Interviewer: A lone methionine sits among the helical leucines of this site, with acidic residues nearby. The target is a cytoplasmic protein from Planctomycetota, possibly just one domain, and the binder is a nanobody, numbered sequentially along its chain.

Target: MAKYYVQSGNVRVVLEADDAEKAALWVVHKTMQQVIPVYEDDELSPEEKSEVSLLQGLMVLGNTIQVSEQGFDRLDALELDTFELMVHWNQLMIALDRLAAVLE

Starting nanobody: QVQLQESGGGLVEAGGSLRLSCLGSGLISSFRIIGWFRQAPGKEREFVASILIRKGSTNYADSVKGRFTISRDNAKNTVYLQMSSLKPEDTAVYYCAGITLDYRAVWGQGTQVTVSS

How do they meet?

Designer: Every structure and outcome here is a model's prediction, with nothing measured at the bench. The methionine, target M59, lies against the binder's framework residues F37 and W107. Binder I33 and I99 cover target L55, while binder R32, K55 and R104 form salt bridges with target E51, E48 and D81, respectively.

Interviewer: The starting design is our parent. What about I33->V, L52->F and S57->G?

Designer: Computed binding holds about level, so the parent stays. In a shifted pose, V33 still touches target L55, and G57, like the serine, has no lasting partner. F52 reaches beyond target V52 to L44, E48 and E51, but the wider contact brings this mutant no net gain.

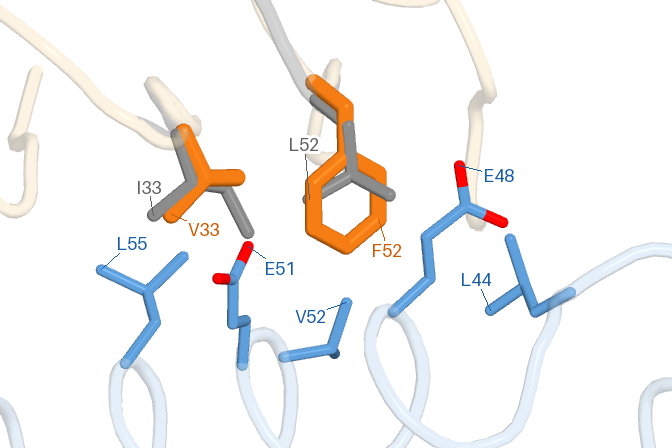
L52->F and I33->V by target L44, E48, E51, V52 and L55, with old side chains gray (overlaid on the new pose), new ones orange and target residues blue. In every panel, a dashed line is a polar contact in that particular model; a bond that most other predictions lack is treated as absent in the text.

Interviewer: And I33->S, Y103->F and A105->F?

Designer: That mutant underperforms in silico. It has no reliable placement, so its contacts are unknown. Serine may be too small and polar to replace I33 against target L55, but the changes cannot be separated.

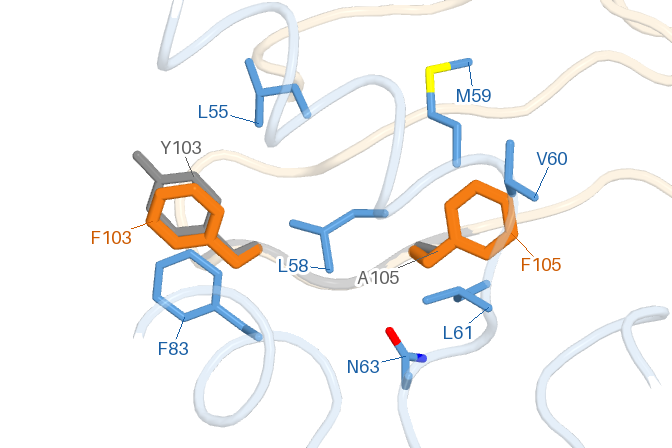
A105->F and Y103->F, overlaid on the parent's pose, near target L55, L58, M59, N63 and F83.

Interviewer: What happens with R32->K, S50->D and R104->K?

Designer: Computed binding goes up sharply, and this becomes the parent. The lysines keep the salt bridges, with K32 also touching target L55 and K104 target N63. In CDR2, D50 accepts hydrogen bonds from target Y39 and Q56, where serine had no stable partner. The binder resettles, bringing its L52 and S57 against that tyrosine. Anchoring the target's loop plausibly helps, though no change is isolated.

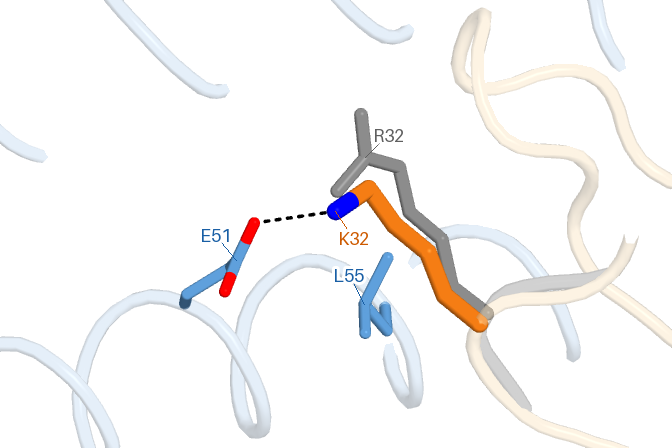
R32->K beside target E51 and L55.

Interviewer: How about I33->Q, D50->S and I99->Y?

Designer: Computed binding goes down. Q33 finds backbone hydrogen bonds at target E51 and V52, but Y99 trades target L55, L58 and M59 for L54 and F83. S50 loses the aspartate's hydrogen bonds, and as the binder moves, its L52 and S57 leave target Y39. The new contacts apparently cannot repay those losses.

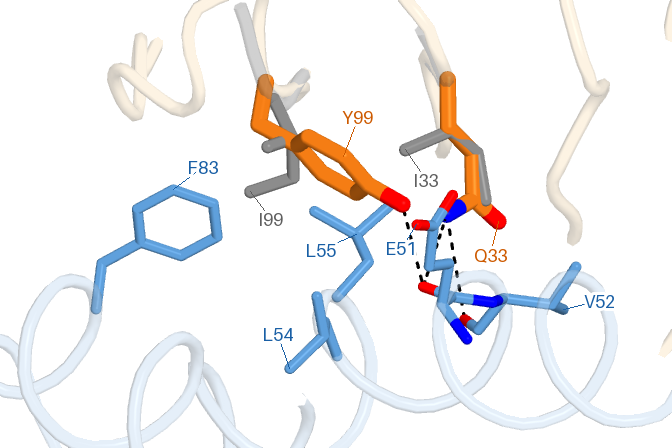
I99->Y and I33->Q, with the parent overlaid on the new pose, near target E51, V52, L54, L55 and F83.

Interviewer: Take G35->R, K55->R and A105->L.

Designer: This one outperforms the parent in silico and replaces it. R35 in CDR1 and L105 in CDR3 both lie against target M59, which the glycine only grazed, and L105 keeps the backbone hydrogen bond to target N63. R55 retains target L44 and E48 and adds a salt bridge and backbone hydrogen bond with E43. Enclosing the methionine and engaging the acidic loop may both help, even though binder D50 lets go of target Q56.

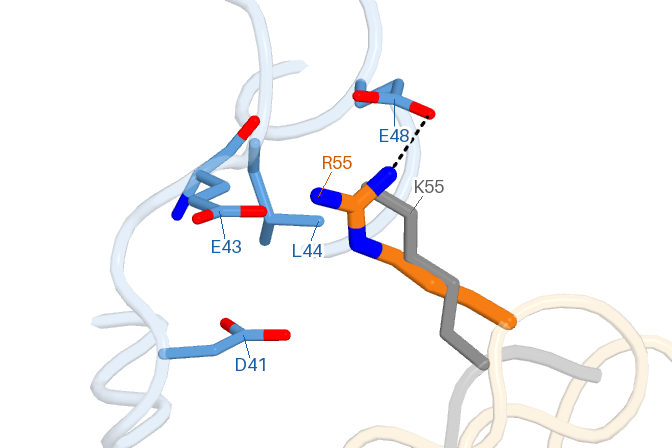
K55->R among target D41, E43, L44 and E48.

Interviewer: What of R35->K, I99->D and L105->I?

Designer: Computed binding goes down steeply, with no dependable pose. All the replaced residues touched target M59. I suspect D99 most, since it would put a charge where isoleucine met a greasy surface.

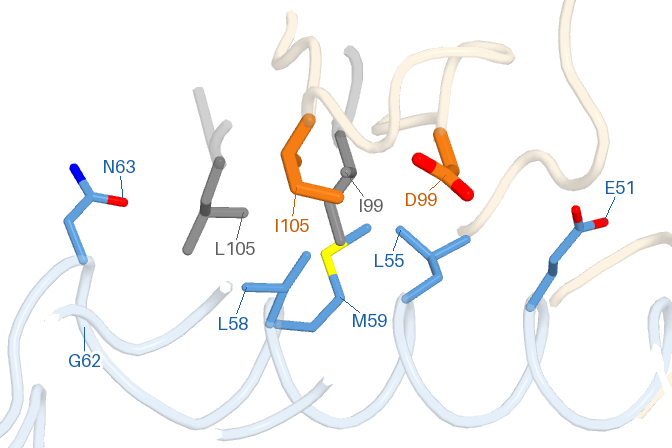
L105->I and I99->D near target L55, L58, M59 and N63.

Interviewer: And A97->D, I99->P and L105->F, all in CDR3?

Designer: In silico, it underperforms badly. F105 touches target L58 and M59, but D97 loses alanine's contact with M59, and P99 keeps only target L55. Binder F37 also leaves the methionine. Other contacts appear, yet seemingly fail to replace that nonpolar cover.

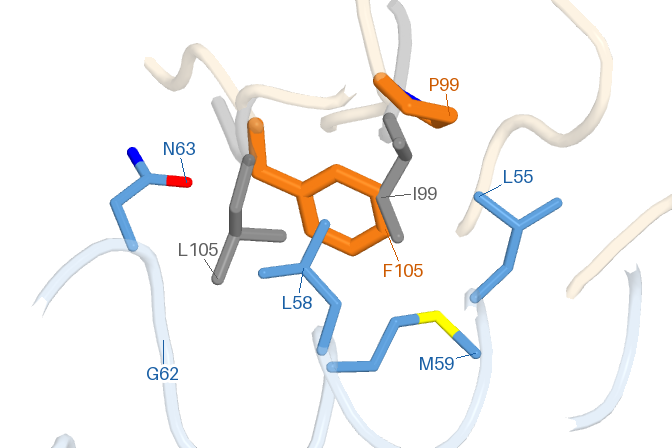
L105->F and I99->P near target L55, L58, M59 and N63.

Interviewer: What do T58->W and L105->T give?

Designer: A large drop in computed binding. W58 only brushes target Y39, as threonine did. T105 keeps the bond to target N63 and adds one to the backbone of target L58, but gives up M59. That lost hydrophobic contact is the likelier cause.

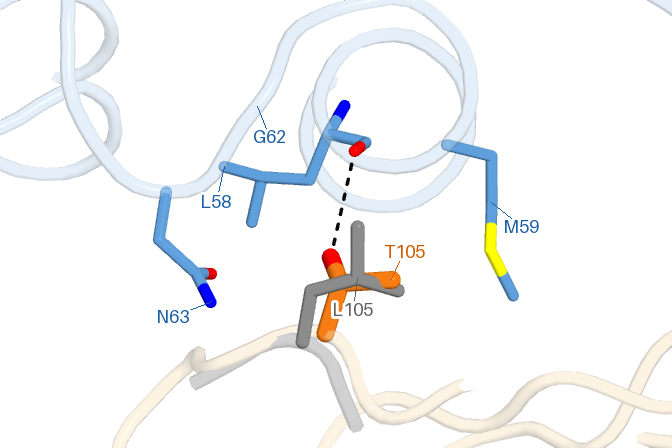
L105->T beside target L58, M59, G62 and N63.

Interviewer: Now R55->G, Y103->F and K104->T?

Designer: The mutant underperforms in silico. G55 loses arginine's hold on target E43, L44 and E48, and T104 loses the salt bridge to target D81. F103 still lies against target E51, L55 and F83, but has no hydroxyl to bond with E51. The polar contacts around the hydrophobic patch seem to matter too.

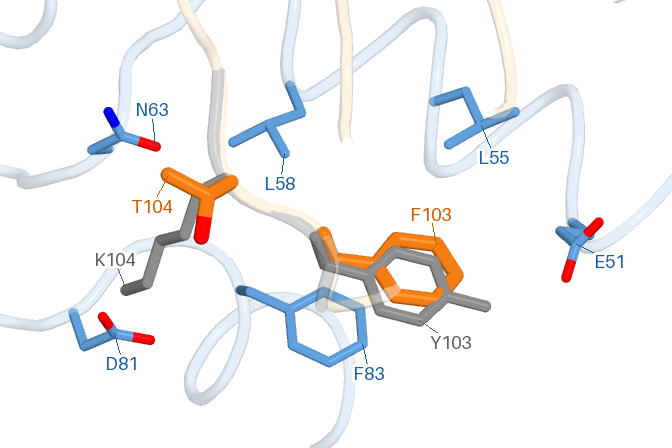
Y103->F and K104->T near target E51, L55, N63, D81 and F83.

Interviewer: Suppose R55->K, I99->G and Y103->G.

Designer: Down goes computed binding, by a wide margin, and the placement is uncertain. Lysine served at binder position 55 earlier, so the glycines are more suspect. They remove side chains covering target L55, L58, M59 and F83, and may loosen CDR3.

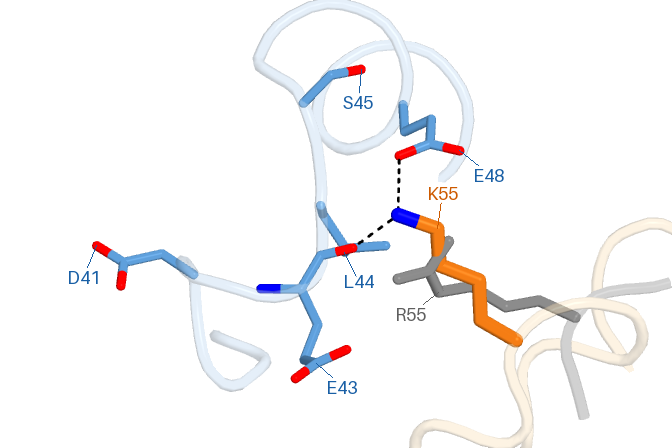
R55->K near target D41, E43, L44, S45 and E48.

Interviewer: What about I99->D with Y103->R?

Designer: It underperforms heavily in silico, without a trustworthy pose. Both changes bring charge to positions that faced target L55, where shedding water would probably be costly.

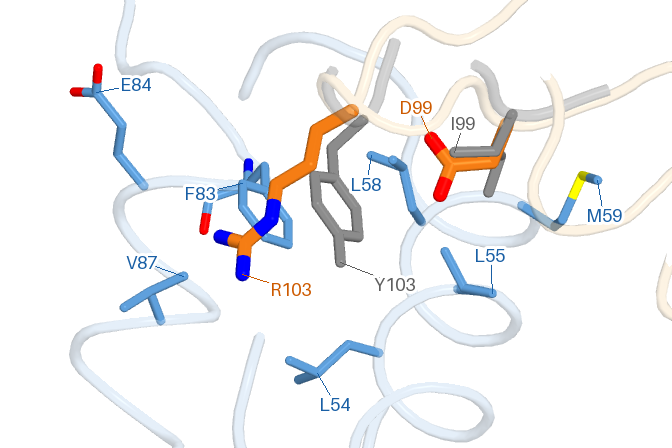
Y103->R and I99->D, overlaid on the parent's pose, near target L54, L55, L58, M59 and F83.

Interviewer: And S57->V with L105->D?

Designer: Computed binding goes down a long way. V57 keeps target Y39 and adds E43. D105 gains a hydrogen bond to target N63 but abandons M59. As with threonine, a polar bond looks like a poor exchange for leucine's contact.

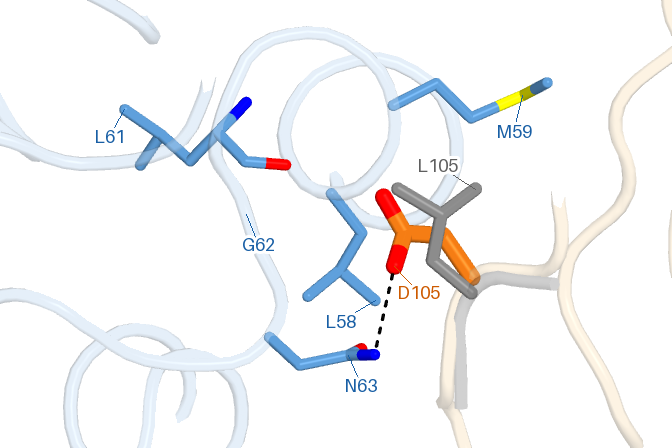
L105->D beside target L58, M59, L61, G62 and N63.

Interviewer: How do L52->I, Y103->F and L105->T fare?

Designer: They underperform severely in silico, and no convincing arrangement emerges. T105 may again uncover target M59, while isoleucine's branching could disturb binder L52's fit against target Y39, L44 and V52.

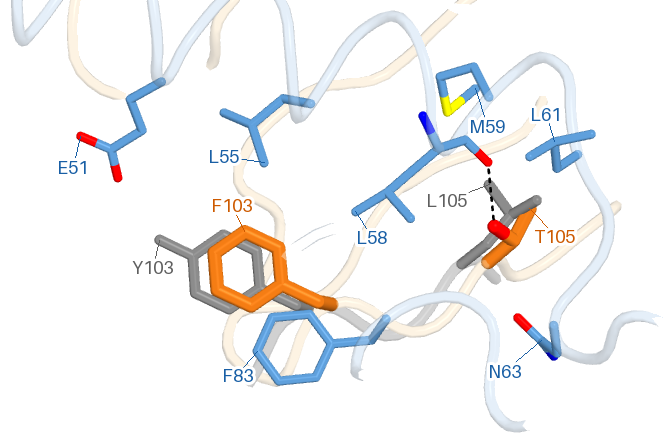
Y103->F and L105->T near target E51, L55, M59, N63 and F83.

Interviewer: Consider D50->N and S57->T.

Designer: Computed binding goes down. N50 still hydrogen-bonds to target Y39, and T57 still touches it. Binder R55 loses some contact with target E43, but the contacts do not really explain the decline.

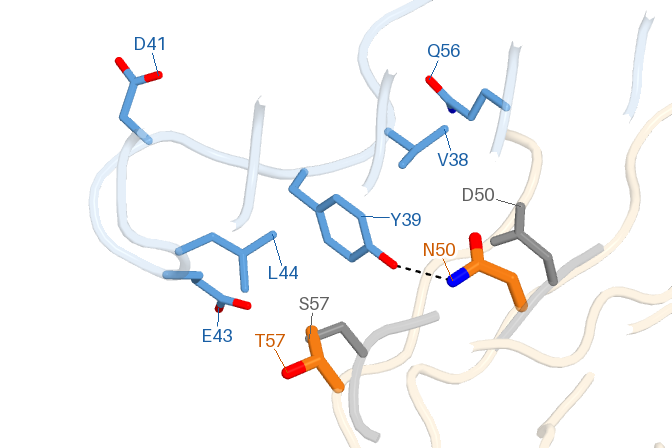
S57->T and D50->N near target V38, Y39, E43 and Q56.

Interviewer: What about L52->R, R55->G and L105->P?

Designer: Here the mutant underperforms greatly in silico, with its position unresolved. R52 brings charge to a largely nonpolar spot, G55 cannot form salt bridges, and proline lacks the backbone NH that could bond to target N63. Any of these could be responsible.

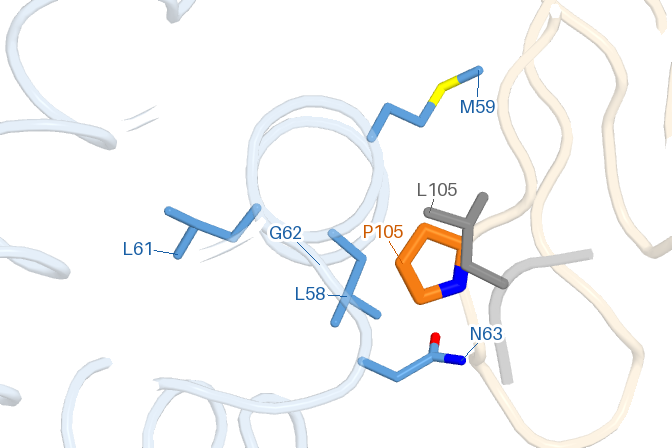
L105->P near target L58, M59, L61, G62 and N63.

Interviewer: And I33->V, Y103->I and L105->I?

Designer: Computed binding goes down markedly, leaving no credible pose. V33 appeared earlier in a mutant that held level, which points toward the CDR3 changes. Being hydrophobic may be insufficient there, since isoleucine has neither tyrosine's flat ring nor leucine's shape.

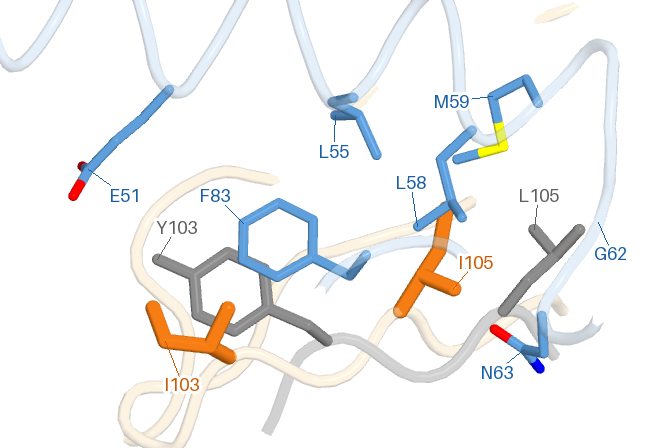
L105->I and Y103->I near target E51, L55, M59, N63 and F83.

Interviewer: What comes of T58->W with Y103->W?

Designer: It outperforms the parent in silico and is carried forward. W103 gives up the hydrogen bond to target E51, but its larger ring adds L54 to the contacts with E51, L55 and F83. W58 now rests against target E40, and their backbones hydrogen-bond. W58 also appeared in the mutant that fell with T105, so its value may depend on context, and neither tryptophan earns sole credit.

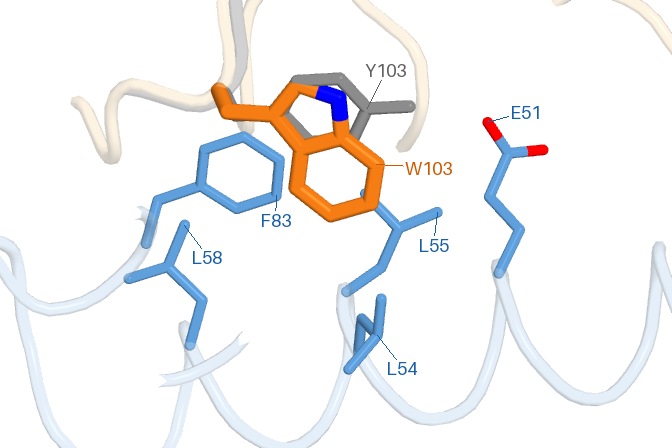
Y103->W against target E51, L54, L55, L58 and F83.

Interviewer: Which design is best overall?

Designer: That last mutant, which far outperforms the start in silico and has a confidently predicted interface. It carries R32->K, G35->R, S50->D, K55->R, T58->W, Y103->W, R104->K and A105->L.

Final nanobody: QVQLQESGGGLVEAGGSLRLSCLGSGLISSFKIIRWFRQAPGKEREFVADILIRRGSWNYADSVKGRFTISRDNAKNTVYLQMSSLKPEDTAVYYCAGITLDWKLVWGQGTQVTVSS

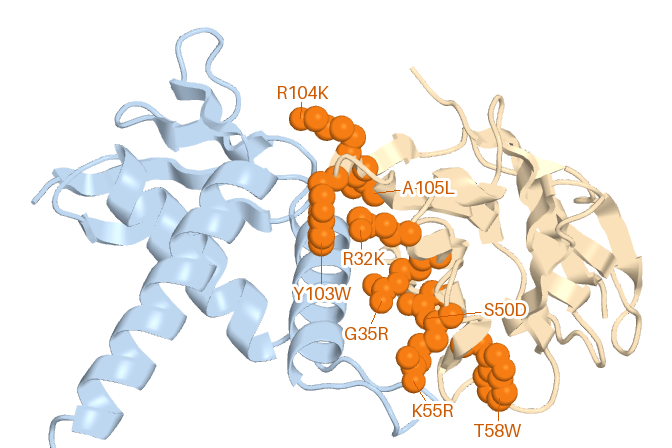
The final complex, with the target pale blue, the binder pale orange and side chains that differ from the start as orange spheres.

Interviewer: So what does this target want from a binder?

Designer: The predictions favor close nonpolar cover over target L55, L58 and M59, supplied by binder I33, A97, I99 and L105 with help from R35. They favor a large aromatic at binder position 103, reaching target L54 and F83. Around that patch, they favor positive side chains at binder positions 32, 55 and 104, facing target E51, D41 and E48, and D81, respectively. On the target's loop, binder D50 hydrogen-bonds to Y39 with leucine 52 alongside, while W58 meets target E40.

They disfavor charge or lost bulk at binder position 99, polar replacements for L105, and stripping away the salt bridges. Since the changes came in groups, these preferences are inferences, but extra hydrogen bonds repeatedly fail to rescue mutants that uncover the methionine.